User: The target is a Calx-beta domain-containing protein: MAFILSSKEFWVAEGGKVRGAVLRKGDTSLREVVMLSTSARSAKPGVDYQHIEKEIEFLPGERQLDFDIQIYRDNQPEFQEEFAIQLLRVPQTHFGYAGQLEEPNIAIVKILDMDT

The starting minibinder is: QLSEKERIILKFFRKQYEKYAKKNRGKFSDEQLEELFEEFAEEQLEELEEQGGGLTEKNLKKIAENQMQQQLQFLETLLELESEQ

Reply: All structures and binding effects here are computed, and would need confirming by experiment.

User: The first round makes binder mutations E47V, N66Y and Q70M. E47 forms a salt bridge with target R19, while N66 hydrogen-bonds to target S7 and E9, and Q70 to S6 and R19. Hypothetically, would binding be worse or better?

Reply: Worse, by prediction, with no reliable bound structure. Losing several polar contacts together may be responsible. The starting design remains the baseline, which changes only when a variant improves on it.

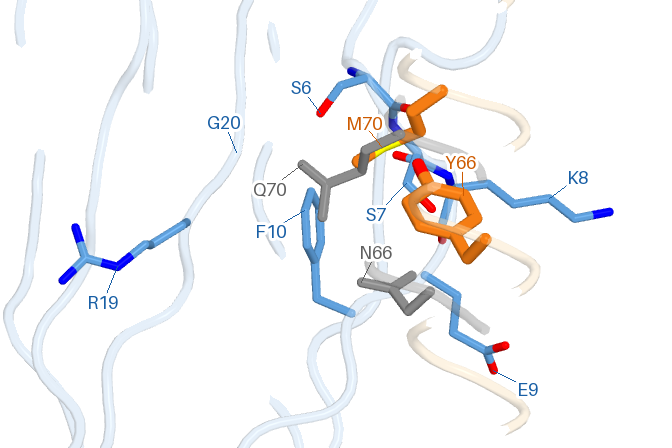
Q70M and N66Y are overlaid on the earlier pose near target S6, E9 and R19, with old side chains gray, new ones orange and target residues blue. In every panel, a dashed line is a polar contact in that particular model; some don't hold up in repeat predictions, and the text doesn't count them.

User: Summarise the consequence of L55K, I63V and L78Q. On the target, L55 touches A13 and M114, I63 touches W11 and L112, and L78 grazes R63.

Reply: Reduced predicted binding. The binder's placement becomes uncertain, perhaps because lysine brings charge to a nonpolar patch.

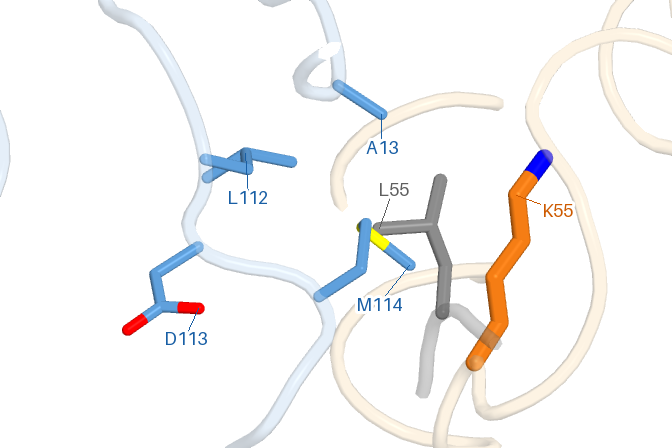
L55K is shown near target A13 and M114.

User: Do N59Y, I63T and T77V make a weaker binder? N59 rests against target L112, I63 against W11 and L112, and T77 against R63.

Reply: Yes, it is predicted to be weaker. No dependable complex emerges, so contacts cannot tell us which mutation matters.

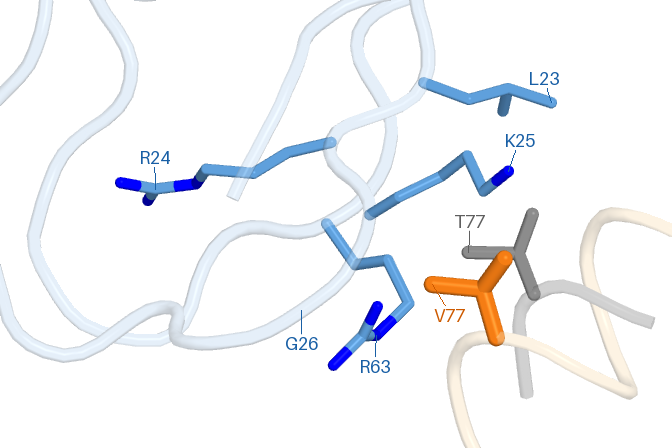
T77V is overlaid on the earlier pose near target L23 and R63.

User: Would E47R and L81I make binding worse or better? E47 pairs with target R19, and L81 lies against target R63.

Reply: Neither, in the model, so the baseline stays. R47 still touches target R19 despite their like charges, and I81 keeps the R63 contact. That suggests the salt bridge is dispensable here.

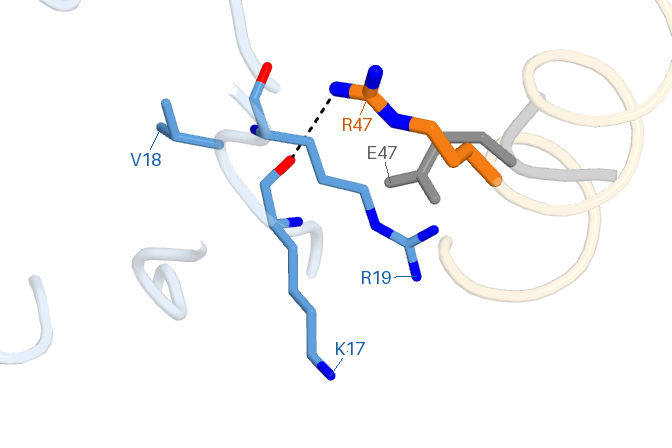
E47R is shown beside target R19.

User: What follows from Q51I and T56R? Q51 touches target G16, and T56, in the binder's loop, brushes target D115.

Reply: Binding is expected to fall. Arginine could in principle pair with that aspartate, but there is no trustworthy structure to show this or explain the loss.

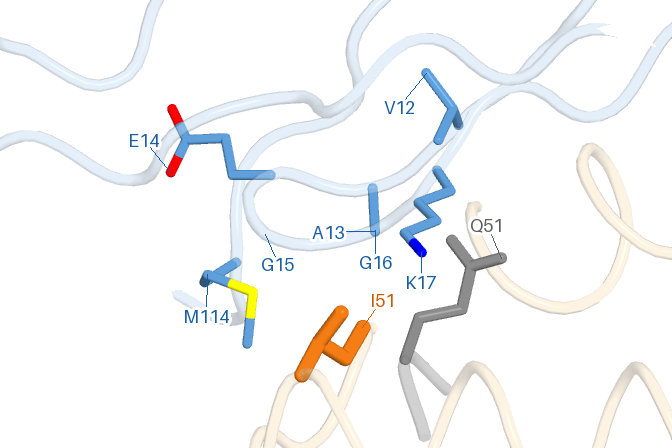
Q51I is shown near target G16 and K17.

User: Do Q44H, K58A and F74I weaken binding? Q44 and K58 have no lasting target contact, while F74, on the binder's third helix, meets target Q64.

Reply: No, predicted binding is far stronger, and this becomes the baseline. I74 nestles against target S6 and L23, while H44 and A58 remain unengaged. Binder I63 gains target V12, N66 bonds to the W11 backbone instead of S7, T77 shifts from R63 to L23, and Q73 leaves I4. Replacing the bulky ring plausibly lets the helix settle better, though no mutation is tested alone.

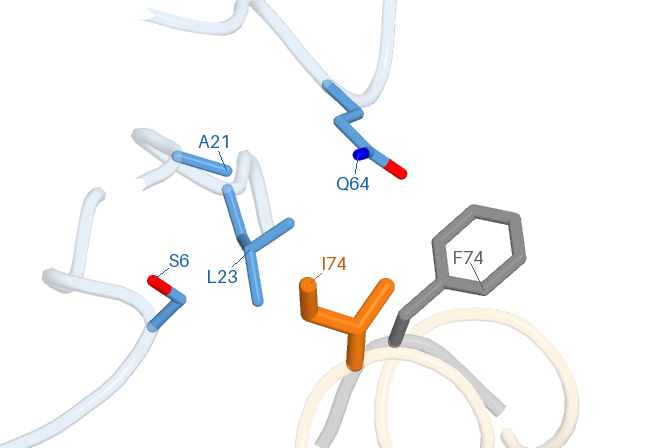
F74I is shown among target S6, A21, L23 and Q64.

User: Would I63L and L78Y be worse or better? I63 contacts target W11, V12 and L112, and L78 now leans on target R63.

Reply: Worse, as modelled. L63 keeps only target W11, although Y78 adds a hydrogen bond to target Q64, binder Q51 bonds to the K17 backbone, and L55 reaches L112. Leucine's different branching may fit poorly enough to outweigh those gains.

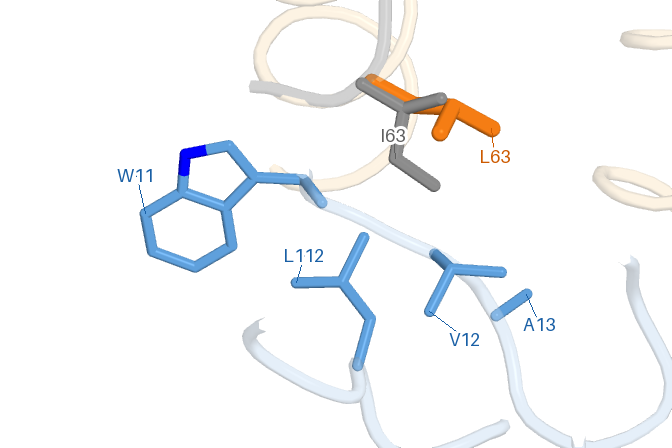
I63L is shown with target W11, V12 and L112.

User: Summarise the effect of Q70N and L81E. Q70 hydrogen-bonds to target S6 and the R19 backbone, and L81 touches target G26 and R63.

Reply: Enhanced predicted binding, so both join the baseline. The shorter N70 bonds to target S7 and the E9 backbone. E81 forms a salt bridge with target R63, bonds to the G26 backbone and touches K25. An acid probably suits this basic patch, although either mutation could contribute.

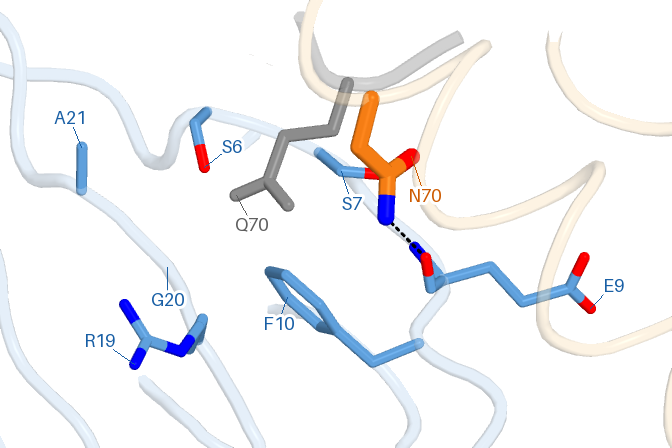
Q70N is shown near target S6, S7, E9 and R19.

User: Is the binder weaker with Q73N and I74L? Q73 skims target S6 and S7, while I74 sits against S6 and L23.

Reply: Stronger, in fact, by prediction, and both are kept. N73 has no stable partner, and L74 touches target L23 and Q64. These contacts do not readily explain the gain.

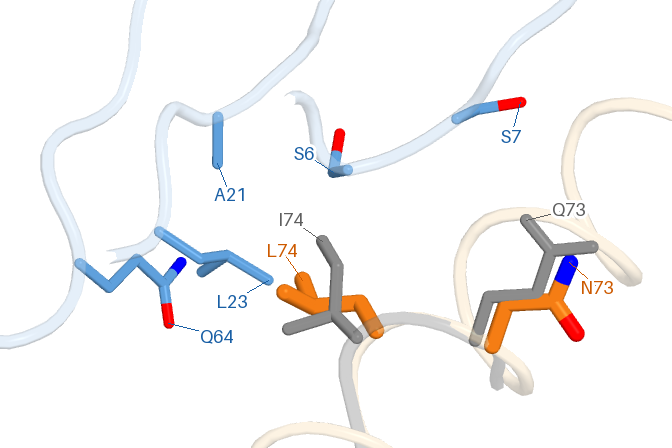
I74L and Q73N are shown near target S6, L23 and Q64.

User: Would K62L with I63V worsen or improve binding? Both original residues touch target W11 and L112, and I63 also reaches V12 and A13.

Reply: Predicted binding is far worse, with no convincing docked arrangement. Shortening adjacent side chains may undermine packing around target W11, but their effects are not separated here.

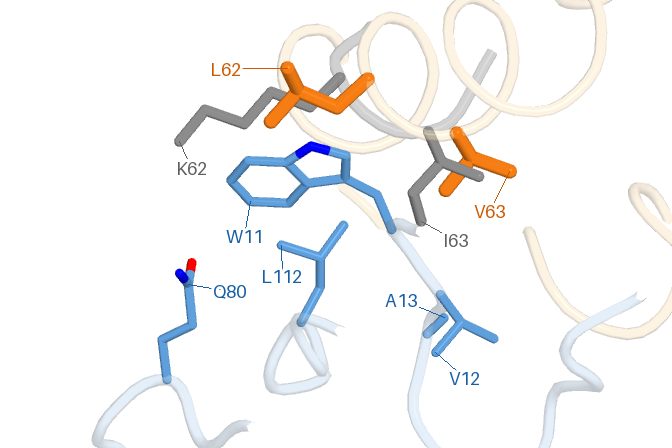
I63V and K62L are shown beside target W11 and L112.

User: What is the consequence of Q51E with K62L? Q51 meets target G16, and K62 lies along target W11 and L112.

Reply: Greatly reduced binding is predicted. E51 retains target G16, while L62 keeps W11 but loses L112. The recurrence casts suspicion on K62L: lysine's long chain and positive tip may suit the tryptophan's surroundings better.

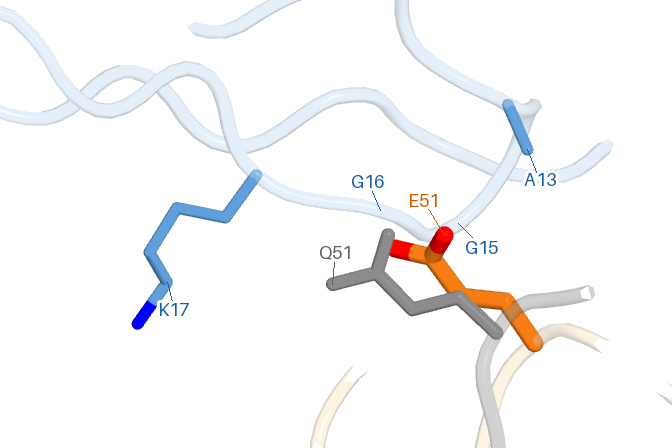
Q51E is shown near target G16 and K17.

User: Does pairing K62L with N66M weaken binding? K62 contacts target W11 and L112, and N66 hydrogen-bonds to the target backbone at E9 and W11.

Reply: Yes, the prediction is much weaker binding, without a settled pose. Methionine cannot reproduce the amide's hydrogen bonds to that strand, which may compound any cost of K62L.

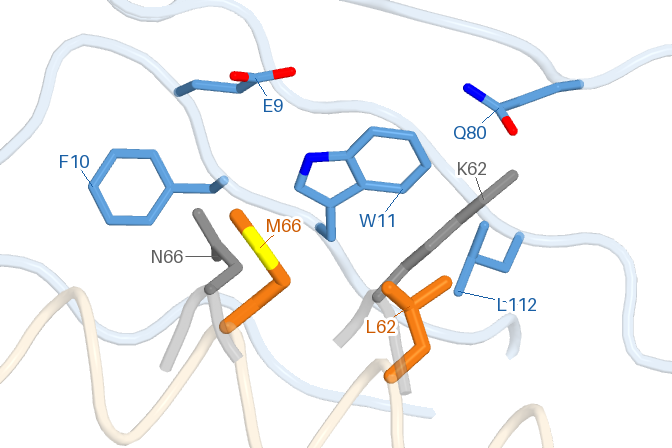
N66M and K62L are shown along target E9, F10 and W11.

User: Would Q51Y and E82D be worse or better? Q51 touches target G16, while E82 has no persistent target partner.

Reply: Worse, as computed. Y51 adds contact with target A13, and D82 stays unengaged. The cause is unclear, but extra contact is no guarantee of improvement.

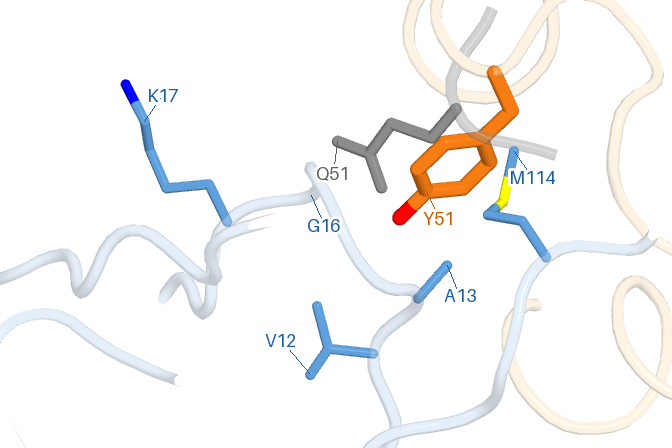
Q51Y is shown near target A13 and G16.

User: Summarise the effect of N73D and E81D. N73 lacks a regular partner, and E81 engages target K25, G26 and R63.

Reply: Essentially unaltered predicted binding, so neither is kept. D73 grazes target S6, and D81 preserves the G26 hydrogen bond and R63 salt bridge. Either acid apparently serves at 81.

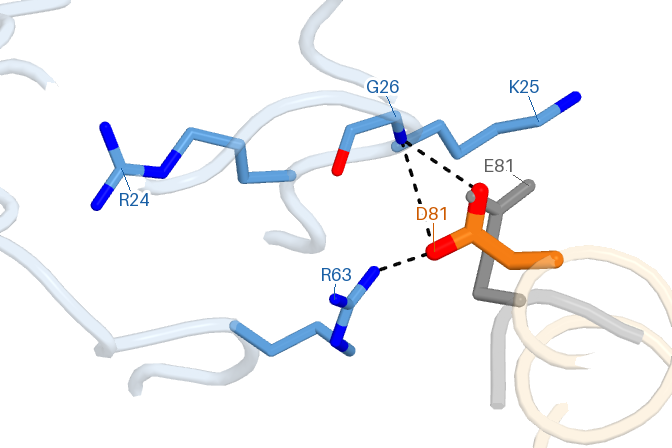
E81D is shown with target K25, G26 and R63.

User: Do N66L and T77E give a weaker binder? N66 bonds to the backbone of target E9 and W11, and T77 rests on target L23.

Reply: Yes, far weaker in the prediction, which leaves the binding geometry unresolved. Leucine's side chain cannot hydrogen-bond, and glutamate would put charge beside a nonpolar residue, so both could hurt.

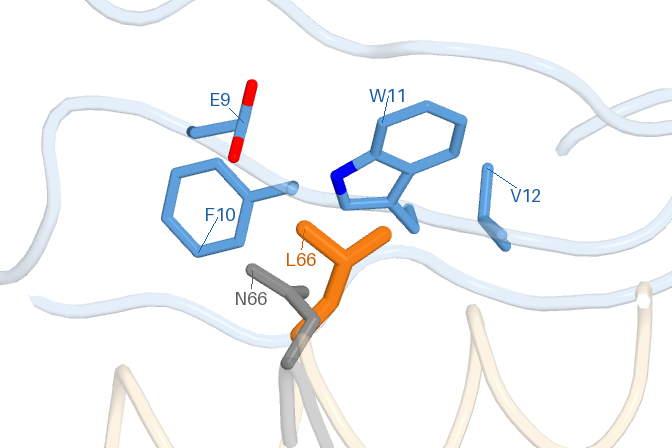
N66L is overlaid on the earlier pose beside target E9, F10 and W11.

User: Would E47K and L55V worsen or improve things? E47 pairs with target R19, and L55 covers target A13 and M114.

Reply: Modelled binding is much worse, and the binder cannot be placed reliably. Since an earlier charge reversal at 47 is tolerated, valine's shorter reach is a reasonable suspect, though lysine need not behave like arginine.

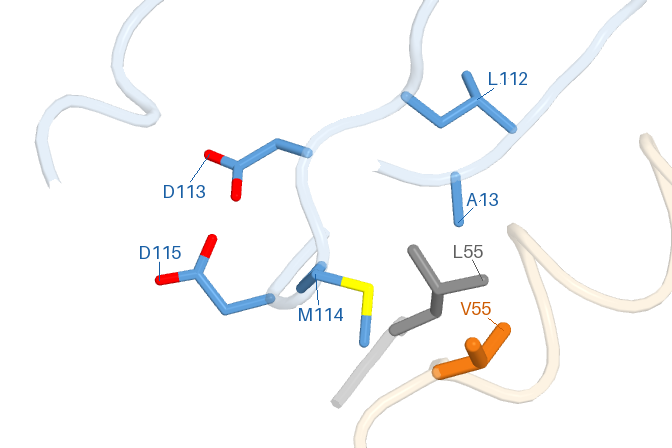
L55V is shown near target A13 and M114.

User: What results from L55K, N66R and E81K? On the target, L55 touches A13 and M114, N66 bonds to E9 and W11, and E81 pairs with R63.

Reply: Sharply reduced predicted binding, with no credible complex. Likely costs include charge on a nonpolar patch, lost backbone bonds and repulsion from target K25 and R63.

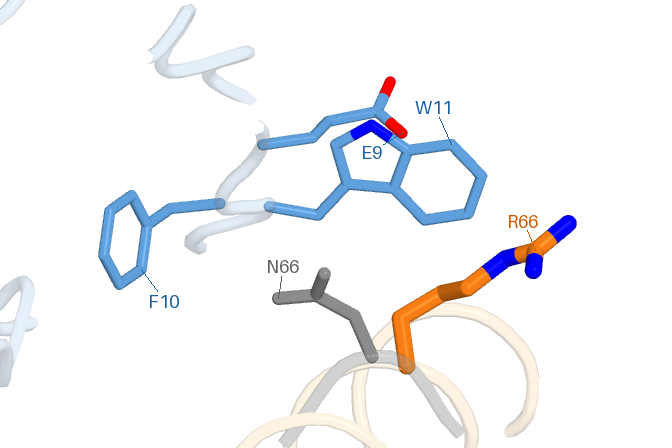
N66R is shown beside target E9, F10 and W11.

User: Is binding weaker with I63V and L74I? I63 contacts target W11, V12, A13 and L112, and L74 touches target L23 and Q64.

Reply: No, it is predicted to be stronger, making this the baseline. V63 keeps target W11 and V12, while I74 fits against S6, A21 and L23. Binder N70 trades target S7 and E9 for a hydrogen bond to S6, and binder N73 and Q51 gain bonds to the backbones of S6 and K17, respectively. The pair may reseat the helix. Valine is evidently acceptable at 63, so its earlier setbacks may reflect the accompanying mutations or different baselines.

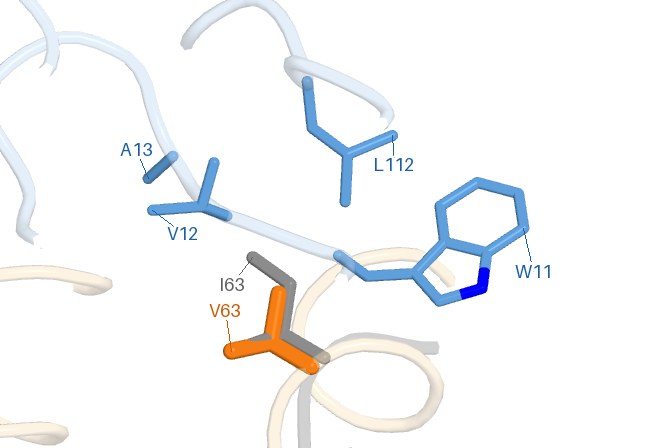
I63V is shown with target W11, V12, A13 and L112.

User: Would H44Y, N66Y and L78H be worse or better? H44 brushes target R19, N66 bonds to the backbone of target E9 and W11, and L78 touches target R63.

Reply: Far worse, by prediction. Y44 is unengaged and H78 adds a hydrogen bond to target Q64. Y66 touches target E9 and W11 without bonding to them, binder Q51 loses its K17 bond, and V63 loses W11. The bulky ring at 66 probably disrupts a close polar fit.

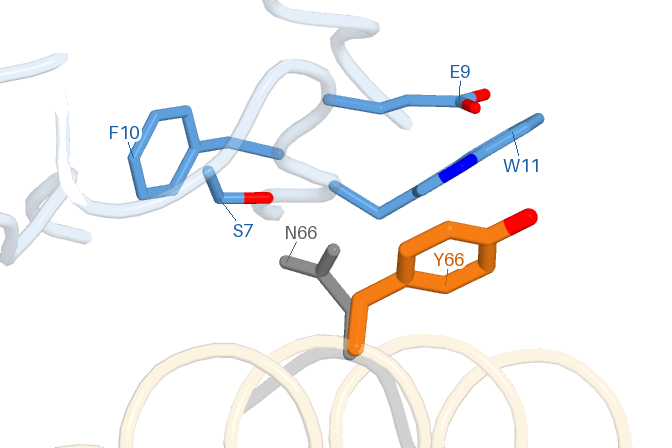
N66Y is shown near target E9, F10 and W11.

User: Which design is best overall?

Reply: The baseline carrying Q44H, K58A, I63V, Q70N, Q73N, F74I and L81E has a confidently modelled interface and far better predicted binding than the start. Its sequence is: QLSEKERIILKFFRKQYEKYAKKNRGKFSDEQLEELFEEFAEEHLEELEEQGGGLTEANLKKVAENQMQNQLNILETLLEEESEQ

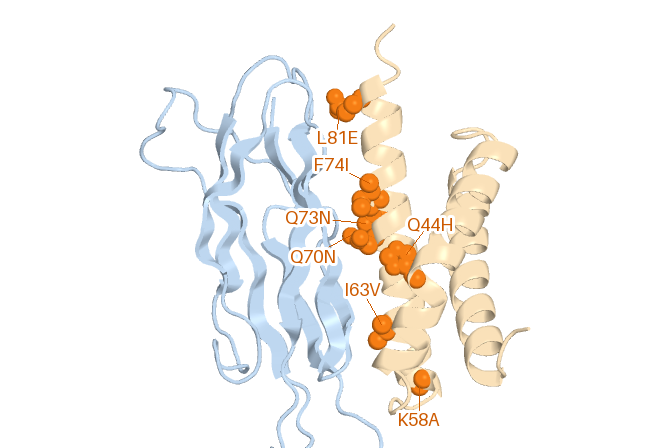
The final complex shows the target in pale blue and the binder in pale orange, with side chains changed from the start as orange spheres.

User: What does this target want from a binder?

Reply: The predictions favor a helix combining compact nonpolar side chains with well-placed amides, though each role is inferred from combined mutations. Binder N66 bonds to the target strand at E9 and W11, and every variant replacing it fares worse. Binder N70 and N73 add bonds around target S6.

For packing, they favor leucine at binder position 55 against target A13 and M114, lysine at 62 along W11, valine or isoleucine at 63 beside W11 and V12, and isoleucine or leucine at 74 against L23. An acid at 81 complements target K25 and R63.

They argue against replacing binder N66 or Q51, shortening or charging L55, putting leucine at 62 or 63, and keeping phenylalanine at 74.